# Nanobody replacements against a DUF3343 domain-containing protein

Target, a DUF3343 domain-containing protein from a Syntrophomonadaceae bacterium: MNNQADGDIGSLIKLREYGVVTFMSTSSALKAERVMKAAERTFLVIPTPREISTSCGLSLKVVPEDINEFCQILREGGVDIDGVYHLSKDGRKTEVNRLNV

Starting nanobody, numbered sequentially: QVQLQESGGGLVQAGGSLRLSCAASGTTLAQGIVGWYRQAPGKEREFVAAIEMTDFEYYADSVKGRFTISRDNAKNTVYLQMNSLKPEDTAVYYCAVYEFDPSDFDPTEYWGQGTQVTVSS

Folding the sequences together gives this model.
């Protein structure tokens, strides 16, 4: 069940400070999508940002507050995570911080 | 150059149906996030529905169960099927595309010109 208010997808699309969870393969990213949909959590599937120097695959965009919970749910669902990042865009400058979660 | 053209708006009685179309050129809708937004006079633009790259659909609570978003990749077009229309659905409806550029991970947003939907009581 979507928790409504600040979890609506329109707000997430425009968010400029967010988490990115990356995966080893497209099939891992698709599995992650299914796991998180079944857990009724709000996220977006995006192309992996270029500033993240891994594969040019699919990633999950999530609100920063949800990063730890997302990773826990994904790991419990058997999804192999490649990396977890916090991104913040200030004007044209993007800050990327890899997280140890 | 990305261009979006909405069509399918019009005047309809409450309880009726309309199907909006958003045709795109200069981008491939299958590789972005496509959304529908609406703006009634005197109100802020609000989210209606979206479809993302793996075809999962999102809806605002106010339209869930009545509206259906879909995509036809062969025609590079996204649709919004609007059923059980209410006077409160009266608004200009906008198609928006969030295109992800490999050189800039922030999506570039593009908007159509809008199509008027008027639901009479």
């Amino acid at each position: 069940m979507n928790n409504q208010a600040d979890g609506d997808i329109g707000s997430l699309i425009k968010l400029r400070e967010y988490g990115v969870v990356t995966f080893m393969s497209t099939s891992s990213a698709l599995k992650a999508e299914r796991v998180m949909k079944a857990a009724e959590r709000t996220f977006l599937v995006i192309p992996t940002p270029r500033e993240i120097s891994t594969s040019c695959g699919l990633s999950l965009k999530v609100v920063p507050e949800d990063i730890n919970e997302f990773c826990q749910i994904l790991r419990e669902g058997g999804v192999d995570i490649d990396g977890v990042y916090h991104l913040s865009k200030d004007g044209r400058k993007t800050e990327v911080n890899r997280l140890n979660v | 150059q990305v261009q979006l053209q909405e069509s399918g708006g019009g005047l309809v009685q409450a309880g009726g149906s309309l199907r909006l179309s958003c045709a795109a050129s200069g981008t491939t809708l299958a590789q972005g996030i496509v959304g529908w937004y609406r703006q009634a006079p005197g109100k802020e633009r609000e989210f209606v529905a979206a479809i993302e790259m793996t075809d999962f659909e999102y809806y605002a609570d106010s339209v869930k169960g009545r509206f259906t978003i879909s995509r036809d990749n062969a025609k590079n077009t996204v649709y919004l099927q609007m059923n059980s229309l209410k006077p409160e659905d009266t608004a200009v409806y906008y198609c928006a595309v969030y295109e992800f550029d490999p050189s800039d991970f922030d999506p570039t947003e593009y908007w159509g010109q809008g199509t008027q939907v008027t639901v009479s009581s």

All structures and effects below are computed predictions, and none was tested experimentally.

## Ile33Phe and Phe105Tyr

The starting nanobody served as the first template. Its Ile33 (CDR1) lay against target Leu44, and its Phe105 (CDR3) against target Tyr18, Pro49, Leu87 and Thr94. Enlarging both was predicted to destabilize the complex. The mutant had no reliable pose, leaving the cause open.

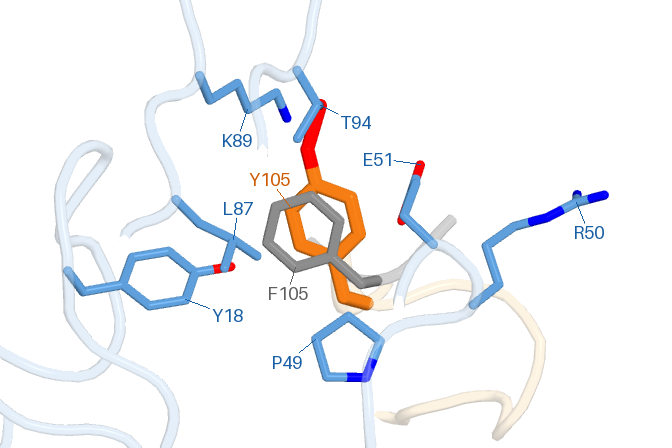
Phe105Tyr near target Tyr18, Pro49 and Leu87, with the old side chain gray, the new one orange and target residues blue. Throughout, dashed lines are the polar contacts of just the one model drawn; the text goes by what most predictions agree on, which may be fewer bonds.

## Phe56Arg

Phe56 in CDR2 rested on target Glu33 and Lys37. Arginine was expected to reduce affinity. No dependable pose emerged, but a flat ring may suit the hydrocarbon stems of those residues better than a charge does.

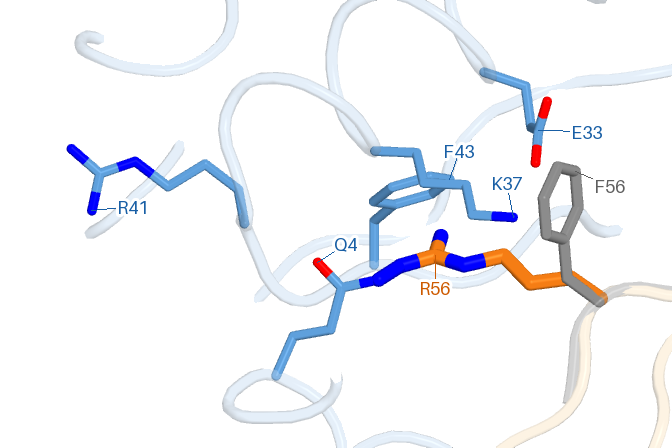
Phe56Arg near target Glu33, Lys37 and Phe43.

## Glu52Arg and Pro102Lys

Glu52 (CDR2) touched target Val45 and sat near the like-charged target Glu33, while the backbone of Pro102 (CDR3) hydrogen-bonded to target Arg50. Predicted affinity fell with these positive replacements. The placement was too uncertain to explain why.

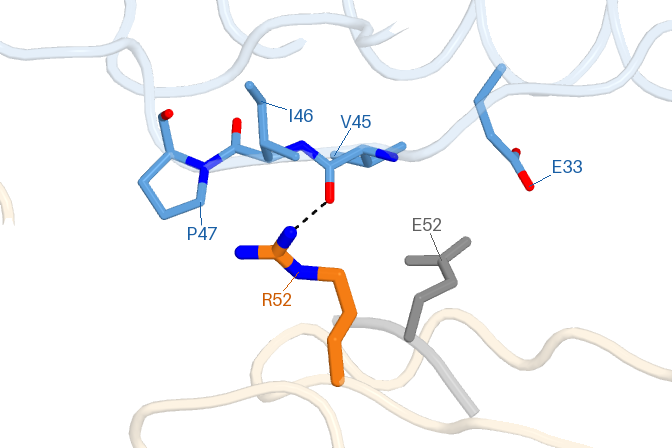
Glu52Arg near target Glu33, Val45 and Ile46.

## Glu52Trp and Phe56Tyr

Glu52 and Phe56 both neighbored target Glu33. This aromatic pair of replacements was predicted to destabilize the complex. Crowding was conceivable, though no trustworthy pose supported it.

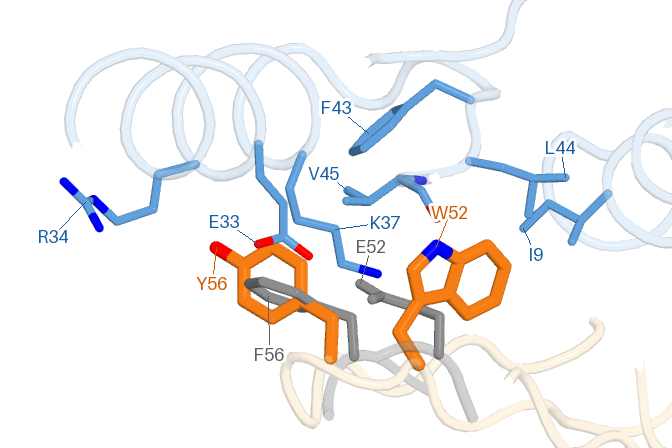
Glu52Trp and Phe56Tyr near target Glu33, Lys37 and Val45.

## Thr54Asn

Thr54 in CDR2 touched target Leu30 and hydrogen-bonded to target Glu33. Asparagine was expected to lower affinity. Its position was unresolved, but it lacks the methyl group that probably lets threonine combine packing with hydrogen bonding.

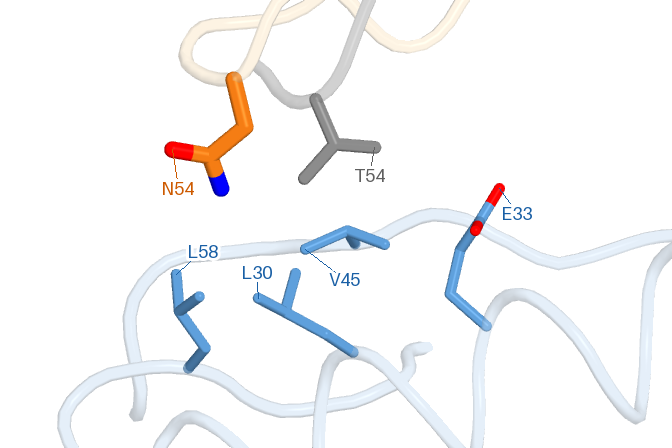
Thr54Asn near target Leu30, Glu33 and Val45.

## Tyr98Thr and Phe105Leu

In CDR3, Tyr98 leaned on target Ile13, and Phe105 covered the patch around target Leu87. Removing both rings was predicted to destabilize the complex. Lost hydrophobic contact was plausible, although the mutant could not be placed reliably.

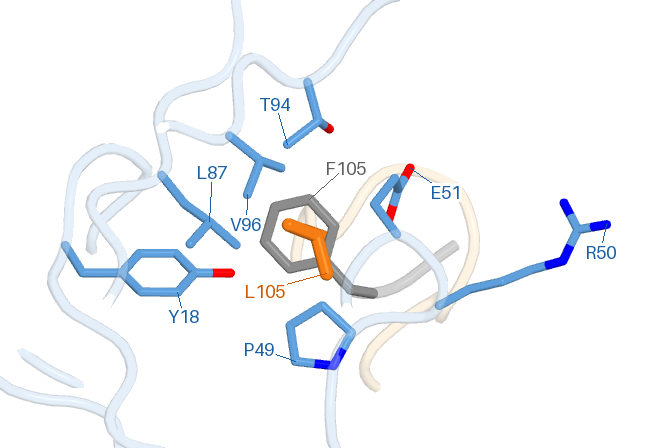
Phe105Leu near target Tyr18, Pro49 and Leu87.

## Pro102Leu

Pro102 bonded to target Arg50 through its backbone. Leucine left predicted affinity about the same and was not kept. A backbone contact may tolerate different side chains, but the mutant's pose was uncertain.

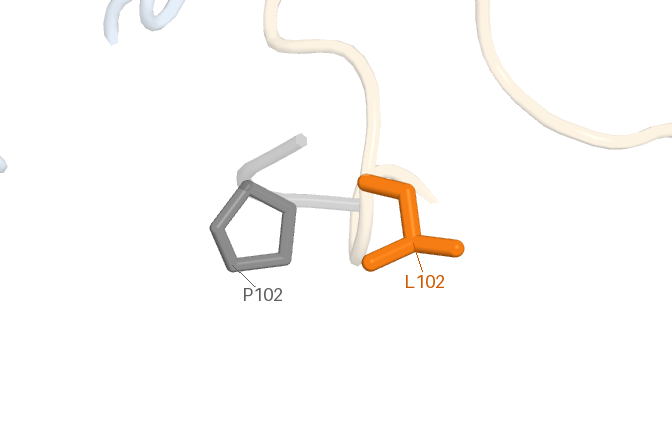
Pro102Leu overlaid on the template's pose, with no target residue close enough to draw.

## Glu52Arg

Glu52, beside target Glu33 and Val45, was now replaced alone. Arginine was expected to reduce affinity, and no credible pose emerged. Charge reversal was thus not enough, perhaps because arginine, like tryptophan, is too bulky here.

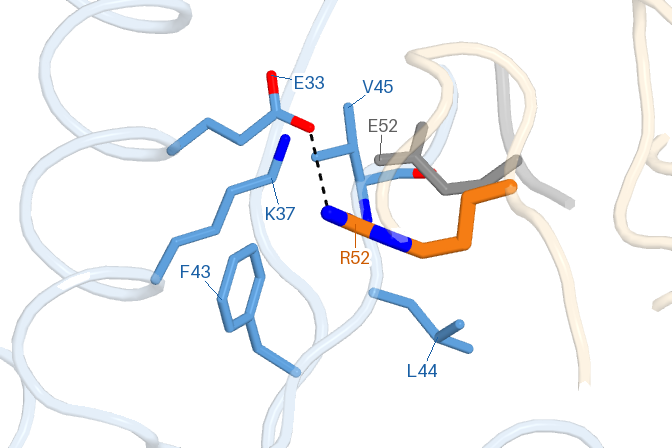
Glu52Arg near target Glu33, Phe43 and Val45.

## Phe56Glu

Glutamate replaced the ring lying on target Glu33 and Lys37. The complex was predicted to be less stable. Although the pose was unresolved, losses with either charge suggested that nonpolar packing mattered here.

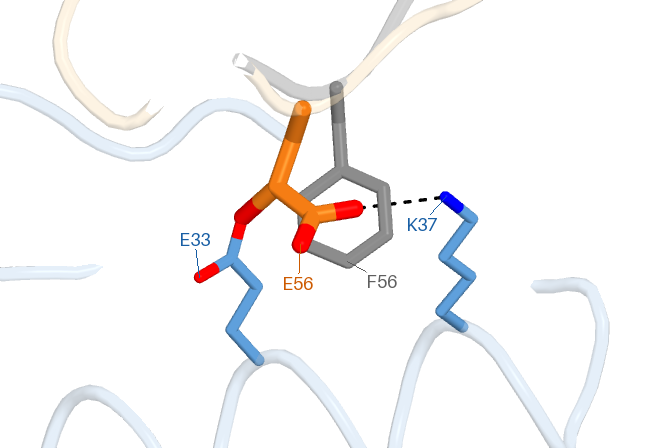
Phe56Glu near target Glu33 and Lys37.

## Glu52Gln and Tyr58Phe

Glu52 carried its charge close to target Glu33. Tyr58 (CDR2) touched target Ile9 and hydrogen-bonded to the backbone of target Phe43. Together, the replacements were expected to enhance affinity, and this mutant became the template.

Gln52 packed against target Leu44 and hydrogen-bonded to the backbone of target Val45. Phe58 contacted target Ile9 and Phe43, and Thr54 gained contact with target Val45. Glutamine plausibly removed repulsion while adding a hydrogen-bond donor of similar size, though neither replacement was tried alone.

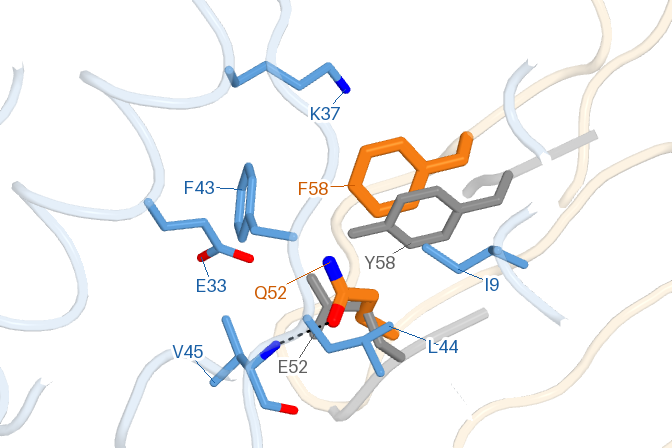
Tyr58Phe and Glu52Gln near target Ile9, Glu33, Phe43 and Val45.

## Glu57Asp and Phe100Val

Glu57 (CDR2) had a backbone hydrogen bond with target Lys37, and Phe100 (CDR3) covered target Ile46 and Pro47. Predicted affinity was essentially unchanged, so the template stayed. Asp57 formed a salt bridge with target Lys37, but Val100 kept only target Pro47, and Phe105 left target Tyr18 and Leu87. Gains and losses may have cancelled.

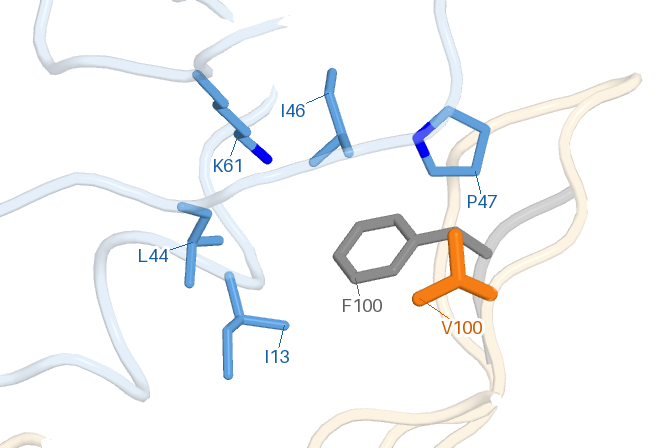
Phe100Val near target Ile46 and Pro47.

## Glu57Thr and Ser103Asp

Glu57 bonded to target Lys37, while Ser103 (CDR3) lay against target Arg50. This pair was predicted to stabilize the complex and was carried forward. Thr57 made no lasting contact, whereas Asp103 added a salt bridge to target Arg50. That charge pairing was a plausible contributor, but its effect was not isolated.

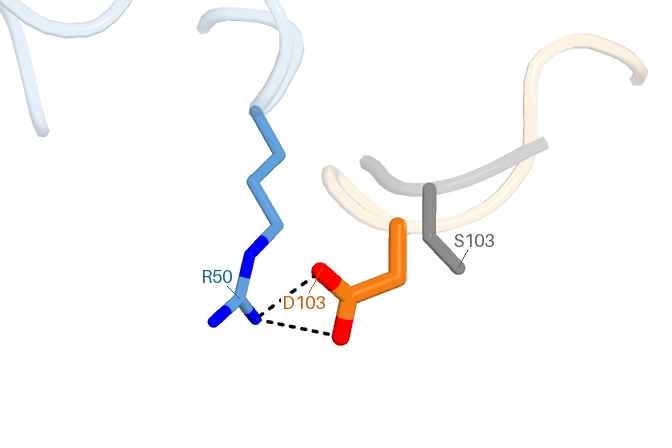
Ser103Asp beside target Arg50.

## Thr54Asn and Phe100Ile

Thr54 hydrogen-bonded to target Glu33 and touched target Val45, while Phe100 covered target Ile46 and Pro47. The mutant was expected to reduce affinity sharply. Both new side chains only grazed the target, and Pro102 lost its backbone bond to target Arg50. Asn54 had already been unfavorable alone, and weaker CDR3 packing may have added to that.

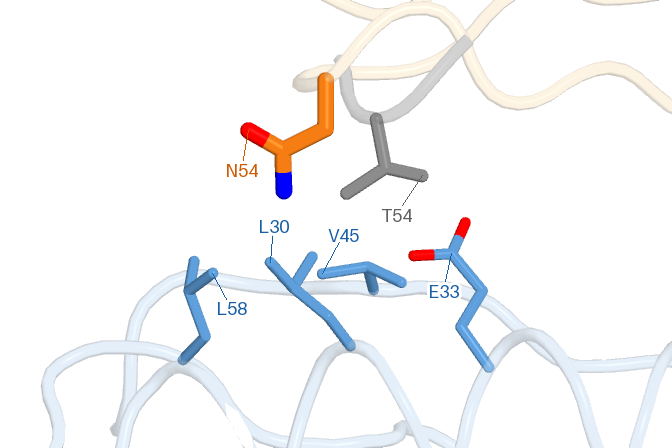
Thr54Asn near target Leu30, Val45 and Leu58.

## Phe58Gly

Phe58 contacted target Ile9, Thr42 and Phe43. Removing its side chain was expected to enhance affinity, giving a new template. Gly58 only brushed target Ile9, but Gln52 gained a hydrogen bond to the backbone of target Phe43, and Phe100 reached target Ile13. The ring may have kept the nanobody from settling against this target strand.

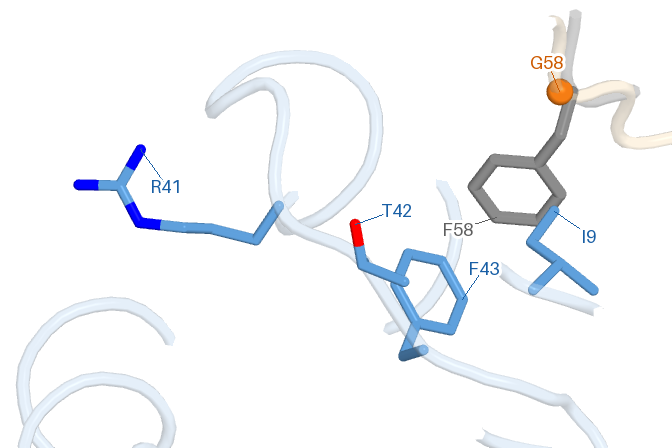
Phe58Gly near target Ile9, Thr42 and Phe43.

## Phe56Gly and Phe105Val

Phe56 rested on target Lys37 and Phe43, and Phe105 spanned target Arg16, Tyr18, Leu87, Ser88, Lys89 and Thr94. Shrinking both was predicted to destabilize the complex. Gly56 hardly reached the target, and Val105 touched only target Pro49 and Lys89. Salt bridges from Asp104 and Asp106 to target Lys89 apparently could not make up for the lost packing.

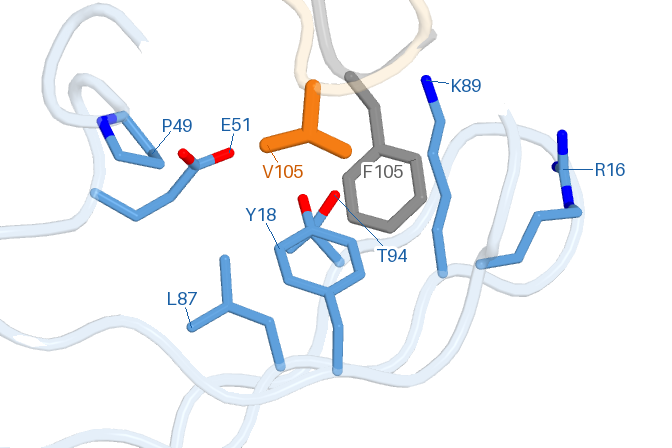
Phe105Val near target Tyr18, Pro49, Leu87 and Lys89.

## Ile33Leu and Asp104Thr

Ile33 sat against target Ile13 and Leu44, whereas Asp104 (CDR3) had no persistent partner. Expected affinity dropped. Leu33 kept the same neighbors and Thr104 remained unengaged, although Phe100 lost target Ile13. The contacts did little to explain the result.

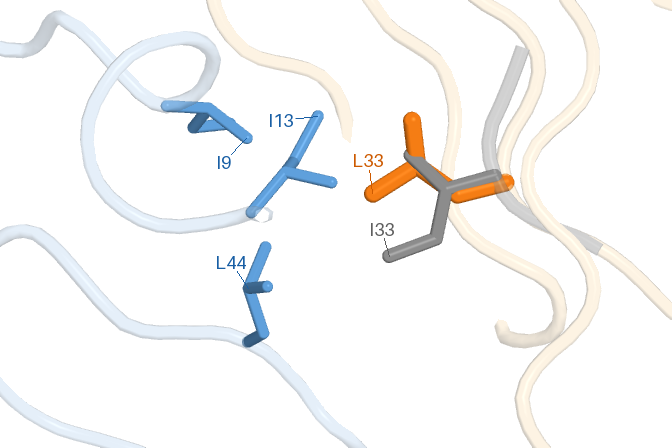
Ile33Leu near target Ile9, Ile13 and Leu44.

## Tyr98Asp and Asp104Thr

Tyr98 packed against target Ile13, and Asp104 lacked a steady contact. These replacements were predicted to destabilize the complex strongly, and no reliable pose remained. Swapping a ring for a charge beside isoleucine was probably costly, though Thr104 may have contributed.

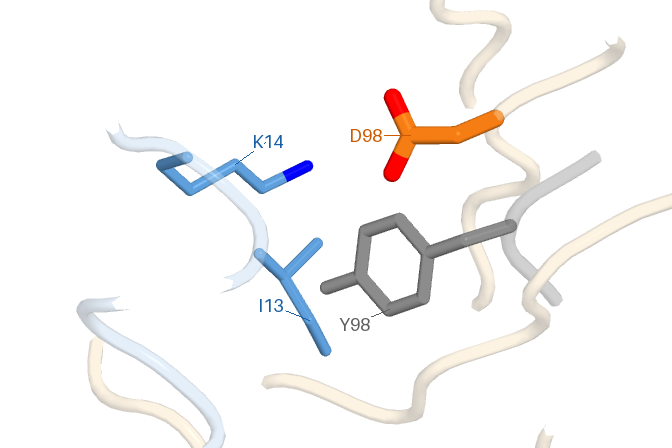
Tyr98Asp near target Ile13 and Lys14.

## Phe105Val

Phe105, spread across the patch around target Tyr18 and Leu87, was replaced alone. Valine was expected to reduce affinity. It again reached only target Pro49 and Lys89, while Asp104 and Asp106 paired with that lysine. Losing the ring was therefore sufficient for a predicted loss, probably because valine could not cover the patch.

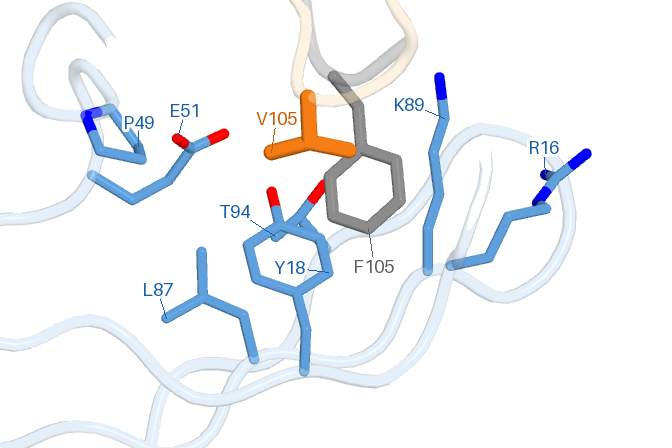
Phe105Val near target Tyr18, Pro49, Leu87 and Lys89.

## What the predictions favor for this target

The best design carried Glu52Gln, Glu57Thr, Tyr58Gly (by way of phenylalanine) and Ser103Asp. Its predicted affinity was far better than the starting nanobody's, with moderate confidence in the interface.

Its sequence: QVQLQESGGGLVQAGGSLRLSCAASGTTLAQGIVGWYRQAPGKEREFVAAIQMTDFTGYADSVKGRFTISRDNAKNTVYLQMNSLKPEDTAVYYCAVYEFDPDDFDPTEYWGQGTQVTVSS

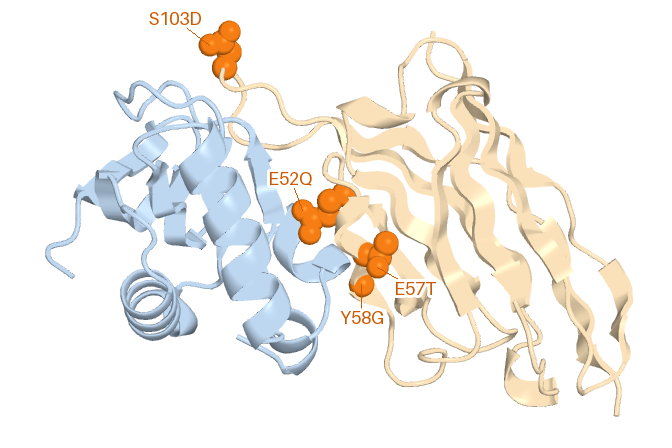
The final complex, with the target pale blue, the nanobody pale orange and side chains differing from the start as orange spheres.

In CDR2, the predictions favored a neutral, medium-sized hydrogen-bond donor at position 52, facing the backbone of target Phe43 and Val45, with glycine at 58 apparently making room. They also favored Thr54 against target Glu33 and Val45, and Phe56 against target Lys37 and Phe43.

Hydrophobic side chains carried much of the remaining interface. Ile33, Tyr98 and Phe100 gathered around target Ile13, and Phe105 covered the patch around target Tyr18 and Leu87. Phe105 had the clearest support, since it was also replaced alone.

Acidic CDR3 residues suited the nearby positive charges. Asp106 paired with target Arg16, and Glu109 with target Lys14. Asp103 lay against target Arg50, although its salt bridge was not retained in the final model.

The predictions argued against arginine at 52, asparagine at 54, either charge at 56 and a small side chain at 105. Bulky replacements at 33 or 52 and loss of the ring at 98 also looked unfavorable, though the evidence for Phe33, Trp52 and position 98 came only from paired replacements.